# A nanobody against TusB from Vibrio

Target, the sulfur relay protein TusB: MLHIIKTIDAIEDSLLFSHLDDQFILVEDAVYGLISQKVLNGPIKDHLDHCYALAQDVQARGLDVQSIFKSQLVDFDAFVGLTEMHIQTMTWE

Starting binder, a nanobody: QVQLQESGGGLVQAGGSLRLSCAASGNTFRIYIMGWYRQAPGKEREFVAAINIFGYAGYADSVKGRFTISRDNAKNTVYLQMNSLKPEDTAVYYCASGFDSYWGQGTQVTVSS

Co-folded model of the target and the binder:
């Protein structure tokens, strides 16, 4: 399952309901999580090898993502590819 | 589960180059983001570079412009091209899946002055 996370506040709940093969993408205001040490040191830390962020939303907000987290970025075409790789998607607001 | 096998380490003179390889197998969703970390004696492991399956890459400031990470998705293999090597780059280099989830055994890189 792909979890589409629209807010920082929804990150923890999406992780709690996830399964082993699930992936996550931060979109909209959830992308602020990539510049928050509170978020990055929280529950998401153990999921960063399968958590992405939409580059267009990062760019639209002018965020300066640290180099270590630039491998989390995907553009819109890659986001569509992620949705096609999963049978189901779930959106969290 | 993910299995990672590093290769390509060795001894090189300052200013030289090496290319590290990491072959990955196992859970394909856990190898979509892969990278390199290094550990010098008496120091903590530090981030070097990471790349996702779509080609987005990030680098530590200390290696930016000298190191290039790349991947061959057909082989599930990640490469680290290390140019303009310095003695400070001497460390054991580990291939990793994401963050502390899966690690290889490491490969030694030694840069002599």
């Amino acid at each position: 399952m792909l979890h589409i996370i629209k807010t920082i506040d929804a990150i923890e709940d999406s992780l709690l309901f996830s399964h082993l093969d699930d992936q996550f993408i931060l979109v909209e205001d959830a992308v602020y999580g990539l510049i928050s040490q509170k978020v990055l040191n929280g529950p998401i830390k153990d999921h960063l090898d399968h958590c992405y962020a939409l580059a267009q939303d990062v760019q639209a907000r002018g965020l300066d993502v640290q180099s270590i987290f630039k491998s989390q970025l995907v553009d819109f075409d890659a986001f569509v590819g992620l949705t096609e790789m999963h049978i189901q998607t779930m959106t969290w607001e | 589960q993910v299995q990672l096998q590093e290769s390509g380490g060795g001894l090189v003179q300052a200013g030289g180059s090496l290319r590290l390889s990491c072959a990955a197998s196992g859970n394909t969703f856990r190898i979509y983001i892969m990278g390199w970390y290094r550990q010098a004696p008496g120091k903590e492991r530090e981030f070097v570079a990471a790349i996702n399956i779509f080609g987005y890459a990030g680098y530590a400031d200390s290696v930016k412009g000298r190191f290039t990470i790349s991947r061959d998705n057909a082989k599930n293999t990640v490469y680290l091209q290390m140019n303009s090597l310095k003695p400070e780059d001497t460390a054991v280099y580990y291939c990793a899946s994401g963050f502390d989830s899966y690690w290889g055994q490491g490969t030694q890189v030694t840069v002599s002055s």

The site on TusB spanned a helical stretch from Ser67 to Gln72, the following loop through Asp75, a helical patch around Leu82 and Met85, and a region around Asp49 and Tyr52. At the start, the binder's CDR2 lay along target Ser71 to Asp75, CDR1 reached Asp21 and Asp49, and CDR3 covered Leu48, Ile68 and Phe69. Residues are numbered sequentially along each chain, without an antibody numbering scheme. All structures and binding effects described here were computed, and none was measured.

## CDR2 and neighbouring CDR1

The first trial, Gly58→Tyr in the binder, gave a predicted loss in affinity. The glycine had only skimmed target Ser67, Lys70 and Ser71. The tyrosine rested against Lys70, but binder Asn52 lost its hydrogen bond to the target's Leu73 backbone, suggesting that the ring displaced the loop.

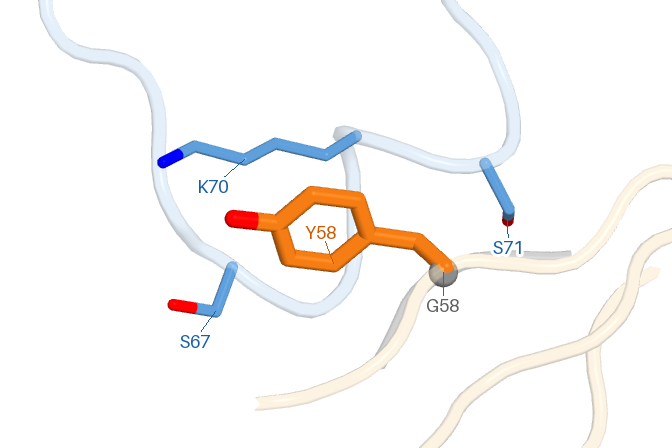
Gly58→Tyr near target Ser67, Lys70 and Ser71, with the old binder laid onto the new pose, the old side chain gray, the new one orange and the target's residues blue. These views use one predicted model apiece and draw its polar contacts as dashes; the description keeps to bonds found in a majority of the models.

The binder bearing Tyr56→Asn was predicted to stick far worse than the running best. The tyrosine had covered target Leu73, Val74 and Asp75. With asparagine the binder could not be placed reliably, so there were no new contacts to interpret.

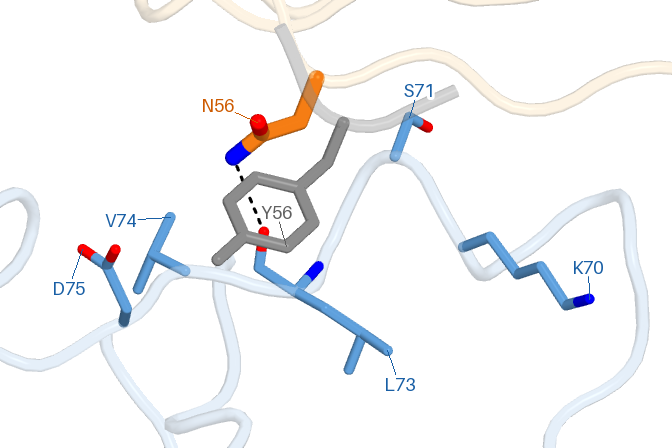
Tyr56→Asn with target Leu73, Val74 and Asp75.

Once Ile33→Arg was made, the modelled grip tightened, and this design became the running best. The isoleucine had leaned on target Asp49 and Tyr52. Arginine instead hydrogen-bonded to target Ser71 and the backbone of Ile68. Its reach and hydrogen-bond donors probably outweighed the CDR2 bonds lost to the target's Leu73 and Ser67.

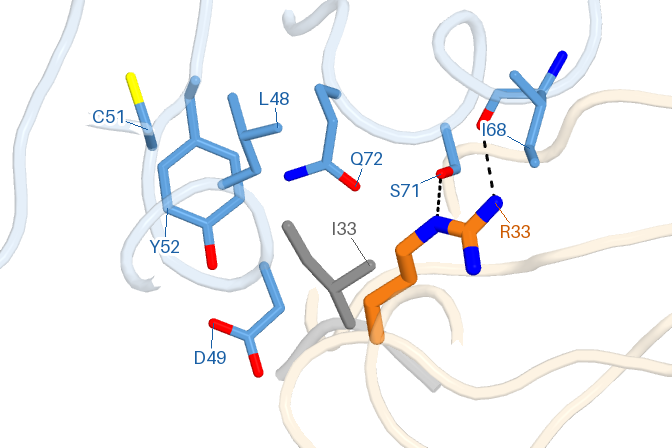
Ile33→Arg with target Asp49, Tyr52, Ile68 and Ser71.

Tyr56→Lys lowered predicted affinity sharply. In the running best, the tyrosine also touched target Ala78 and hydrogen-bonded to Asp75. Lysine could in principle pair with that aspartate, but no trustworthy pose emerged.

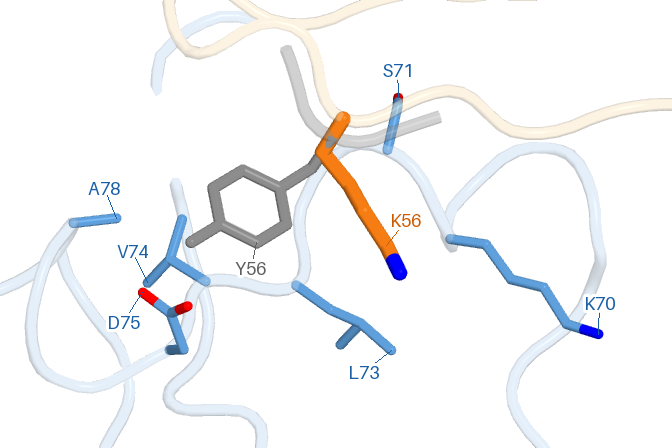
Tyr56→Lys with target Val74, Asp75 and Ala78.

When Ile51→Leu was introduced, computed binding was greatly weakened. Both side chains merely grazed target Ser71, and CDR3 even gained hydrogen bonds to target Asp49. The contacts did not explain the loss; isoleucine's shape may have supported CDR2 from within.

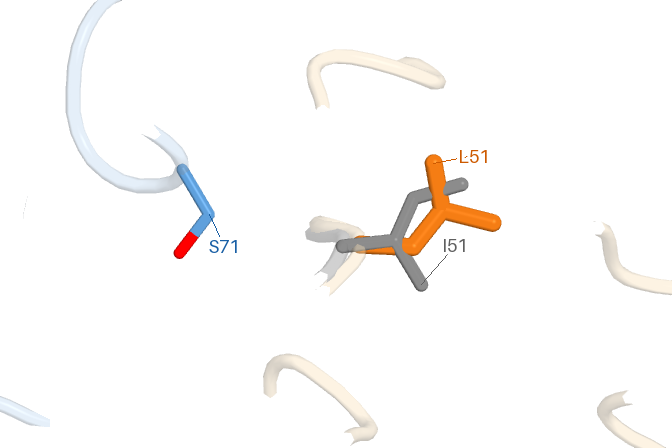
Ile51→Leu beside target Ser71.

Asn52→Gln brought a large predicted loss in affinity. The binder's asparagine had nestled against target Tyr52 and Ser71, bonding to the Ser71 backbone. Glutamine kept the packing but bonded instead to target Gln72 and the Asp49 backbone. The longer amide apparently found new partners that could not replace the original one.

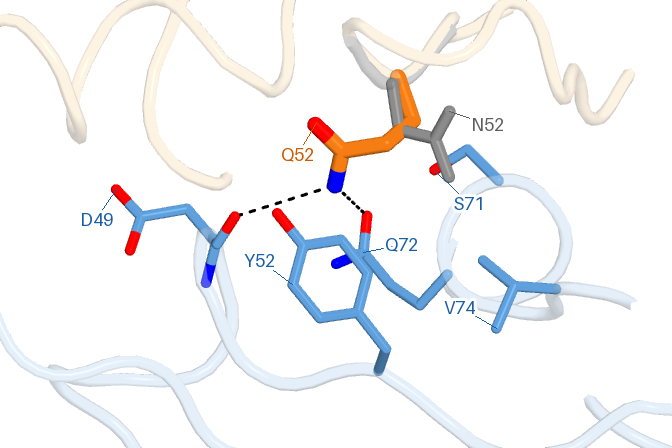
Binder Asn52→Gln with target Asp49, Tyr52, Ser71 and Gln72.

## CDR3 and the flanks of CDR2

With Phe99→Met, the binder was expected to stick far worse than the running best. The ring had lain among target Leu48, Asp49, Ile68, Phe69 and Gln72. Methionine retained Leu48 and Ile68 and made a backbone hydrogen bond to Asp49, but lost Phe69 and Gln72. A flexible chain seemed a poor substitute for a broad aromatic face.

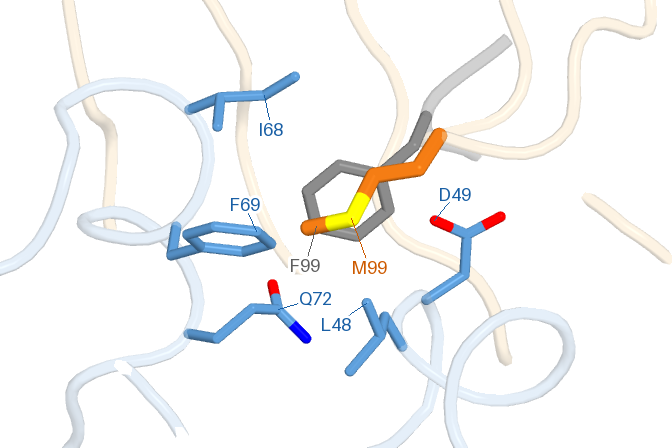
Phe99→Met with target Leu48, Asp49, Ile68, Phe69 and Gln72.

After Ile51→Phe, the predicted grip was much looser. The isoleucine had hardly met target Ser71, yet its replacement left the binder's placement uncertain. As with leucine, I would suspect a disturbance within the nanobody itself.

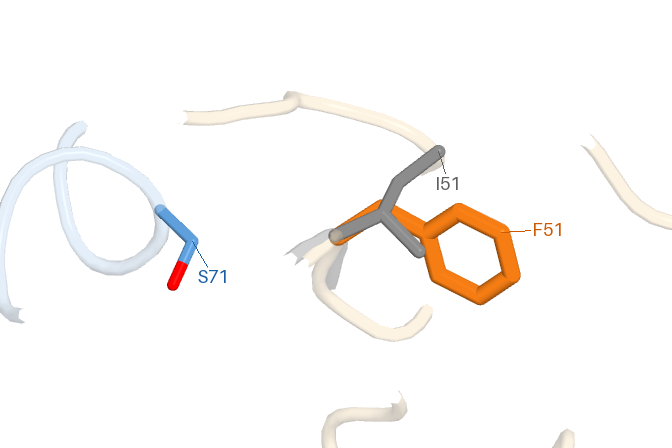
Ile51→Phe beside target Ser71.

Tyr59→Gly kept predicted affinity about the same. Tyrosine and glycine alike only brushed target Ser67, so this ring apparently contributed little. The running best kept its tyrosine.

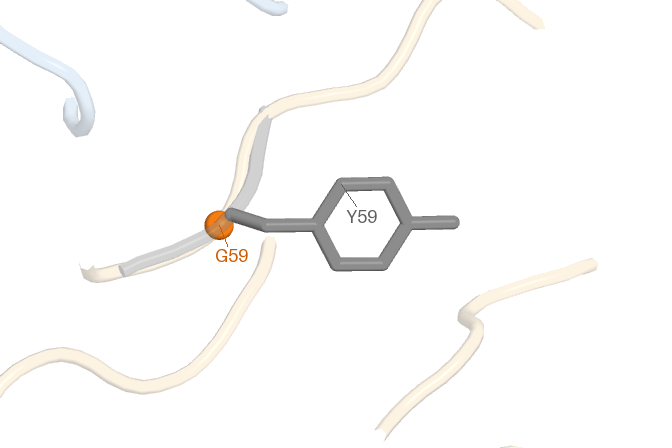
Tyr59→Gly, with no target residue close enough to be drawn.

When Phe99→Asn was introduced, modelled binding was severely weakened. The asparagine left the patch around target Leu48, Ile68 and Phe69 and lay against Asp46. Binder Arg33 gained a salt bridge to target Asp49, as it had with methionine at 99, but in neither case did that appear to make up for the ring.

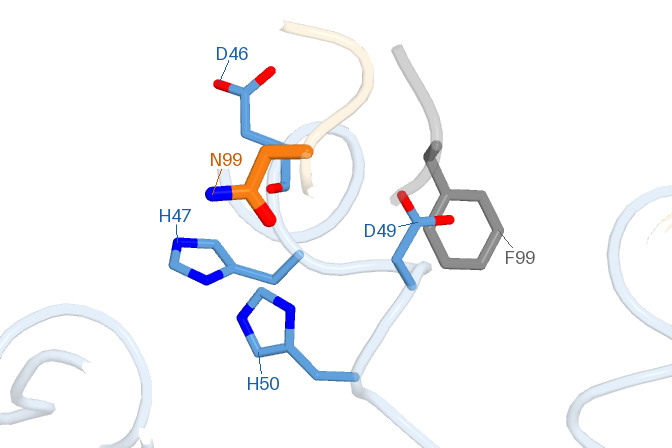
Phe99→Asn with target Asp46, His47, Asp49 and His50, the old binder laid onto the new pose.

## Around target Ser71 and the adjoining loop

Arg33→Asp produced a large computed loss in affinity. The hydrogen bonds to target Ile68 and Ser71 disappeared, leaving only glancing contact with Asp49, Ser71 and Gln72. Aspartate is short, cannot donate to a backbone carbonyl, and was probably repelled by target Asp49.

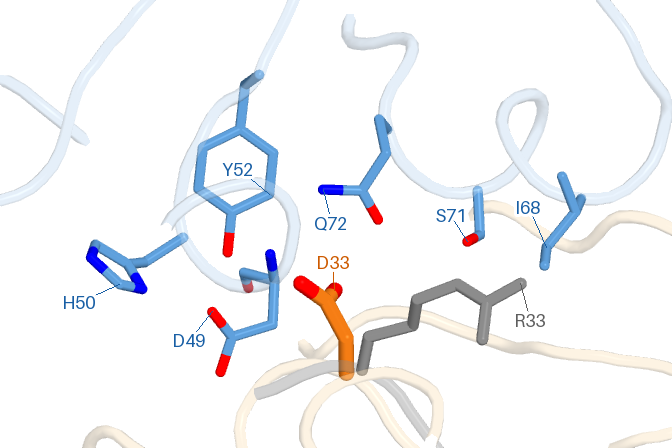
Arg33→Asp with target Asp49, Ile68, Ser71 and Gln72.

The binder bearing Asn52→Thr was predicted to hold far less well than the running best. The asparagine had bonded to the target's Ser71 backbone, which the shorter threonine might not reach, though the pose was too uncertain to tell.

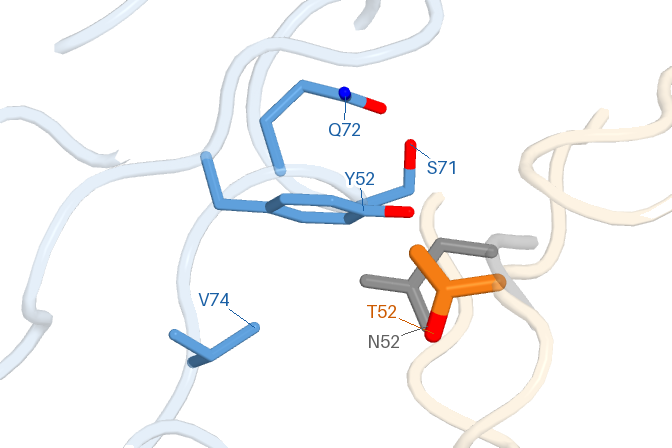
Binder Asn52→Thr with target Tyr52, Ser71 and Gln72.

With Tyr56→Ser, the modelled grip was about as tight as that of the running best, and the swap was not carried forward. Serine gave up the ring's contacts from target Leu73 to Ala78 but hydrogen-bonded to the Leu73 backbone, while binder Arg33 gained a bond to target Gln72. These may have compensated, so a ring was not indispensable here.

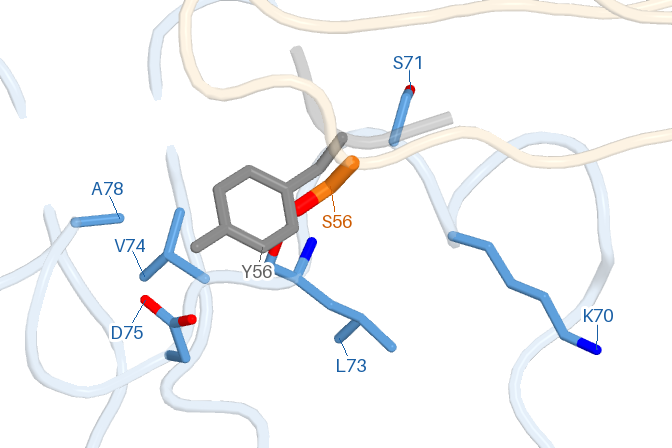
Tyr56→Ser with target Leu73, Val74, Asp75 and Ala78.

Tyr59→Trp raised predicted affinity, and the design became the running best. Like tyrosine, tryptophan scarcely reached target Ser67, and the only new contact lay elsewhere, between binder Tyr32 and target Asp49. The contacts offered little explanation. Since glycine had been neutral here, an indirect effect peculiar to tryptophan seemed plausible.

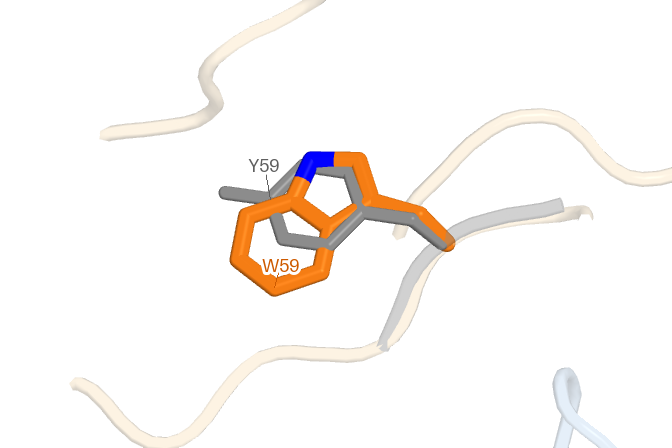
Tyr59→Trp, with no target residue near enough to be shown.

When Tyr56→Met was introduced, predicted binding was much weakened. Methionine still lay against target Val74 and Asp75 but lost Ala78 and the hydrogen bond to Asp75. Only tyrosine and serine had fared well here, suggesting that a hydroxyl bonded to this target loop mattered more than bulk.

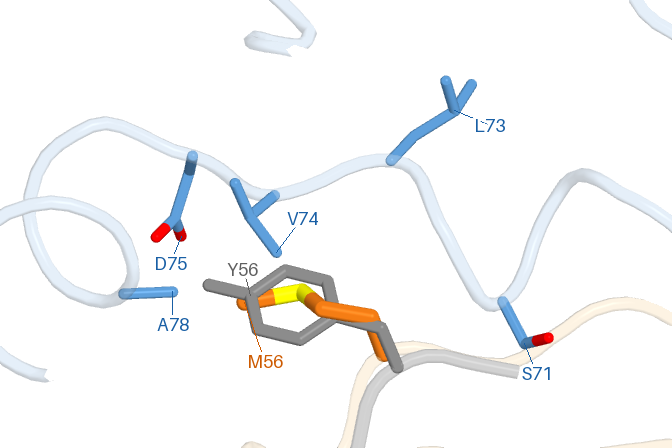
Tyr56→Met with target Val74, Asp75 and Ala78.

Asn52→Val gave a predicted loss in affinity. Valine sat against target Tyr52 and Ser71 but could not supply the side-chain bond to the Ser71 backbone, and binder Phe54 and Tyr56 also shed contacts. Together with glutamine and threonine, this suggested that both the length and the amide of asparagine counted.

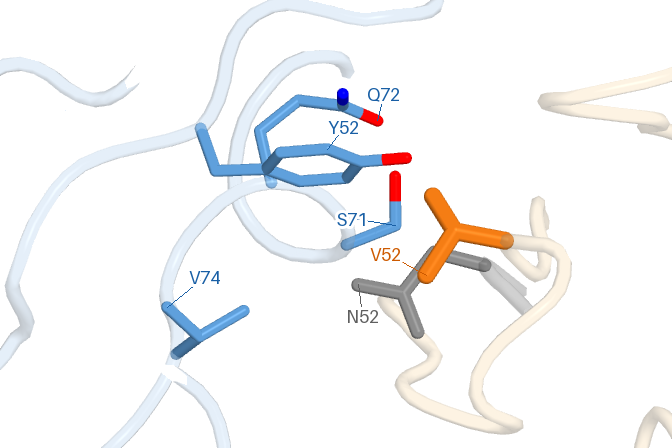
Binder Asn52→Val with target Tyr52, Ser71 and Gln72.

## The complex and what TusB wants

The best design overall carried Ile33→Arg and Tyr59→Trp. It was predicted to bind far better than the starting nanobody, with a confidently modelled interface.

Final binder: QVQLQESGGGLVQAGGSLRLSCAASGNTFRIYRMGWYRQAPGKEREFVAAINIFGYAGWADSVKGRFTISRDNAKNTVYLQMNSLKPEDTAVYYCASGFDSYWGQGTQVTVSS

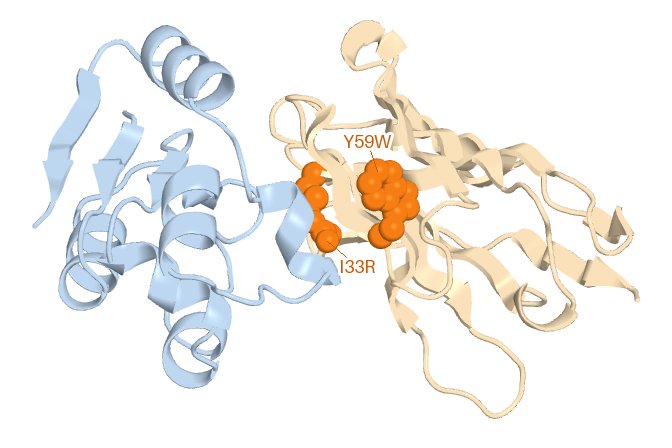
The whole final complex, with the target pale blue, the binder pale orange and the side chains changed by Ile33→Arg and Tyr59→Trp as orange spheres.

The predictions favored a binder that satisfied the target's exposed backbone and covered its hydrophobic patches. That meant a long hydrogen-bond donor, arginine, at binder position 33 for target Ile68 and Ser71, and asparagine at binder position 52 for the Ser71 backbone. Position 99 wanted an aromatic ring over target Leu48, Ile68 and Phe69, and position 56 a hydroxyl, from tyrosine or serine, facing the target's Leu73 to Asp75 loop. Binder Phe54 covered target Tyr52, Ala78, Leu82 and Met85, and binder Arg30 paired with target Asp21, though neither position was varied.

At the margins, the predictions favored keeping binder Ile51 and Gly58 and placing tryptophan at 59. They argued against an acid at 33, a longer or branched residue at 52, asparagine, lysine or methionine at 56, and giving up the ring at 99.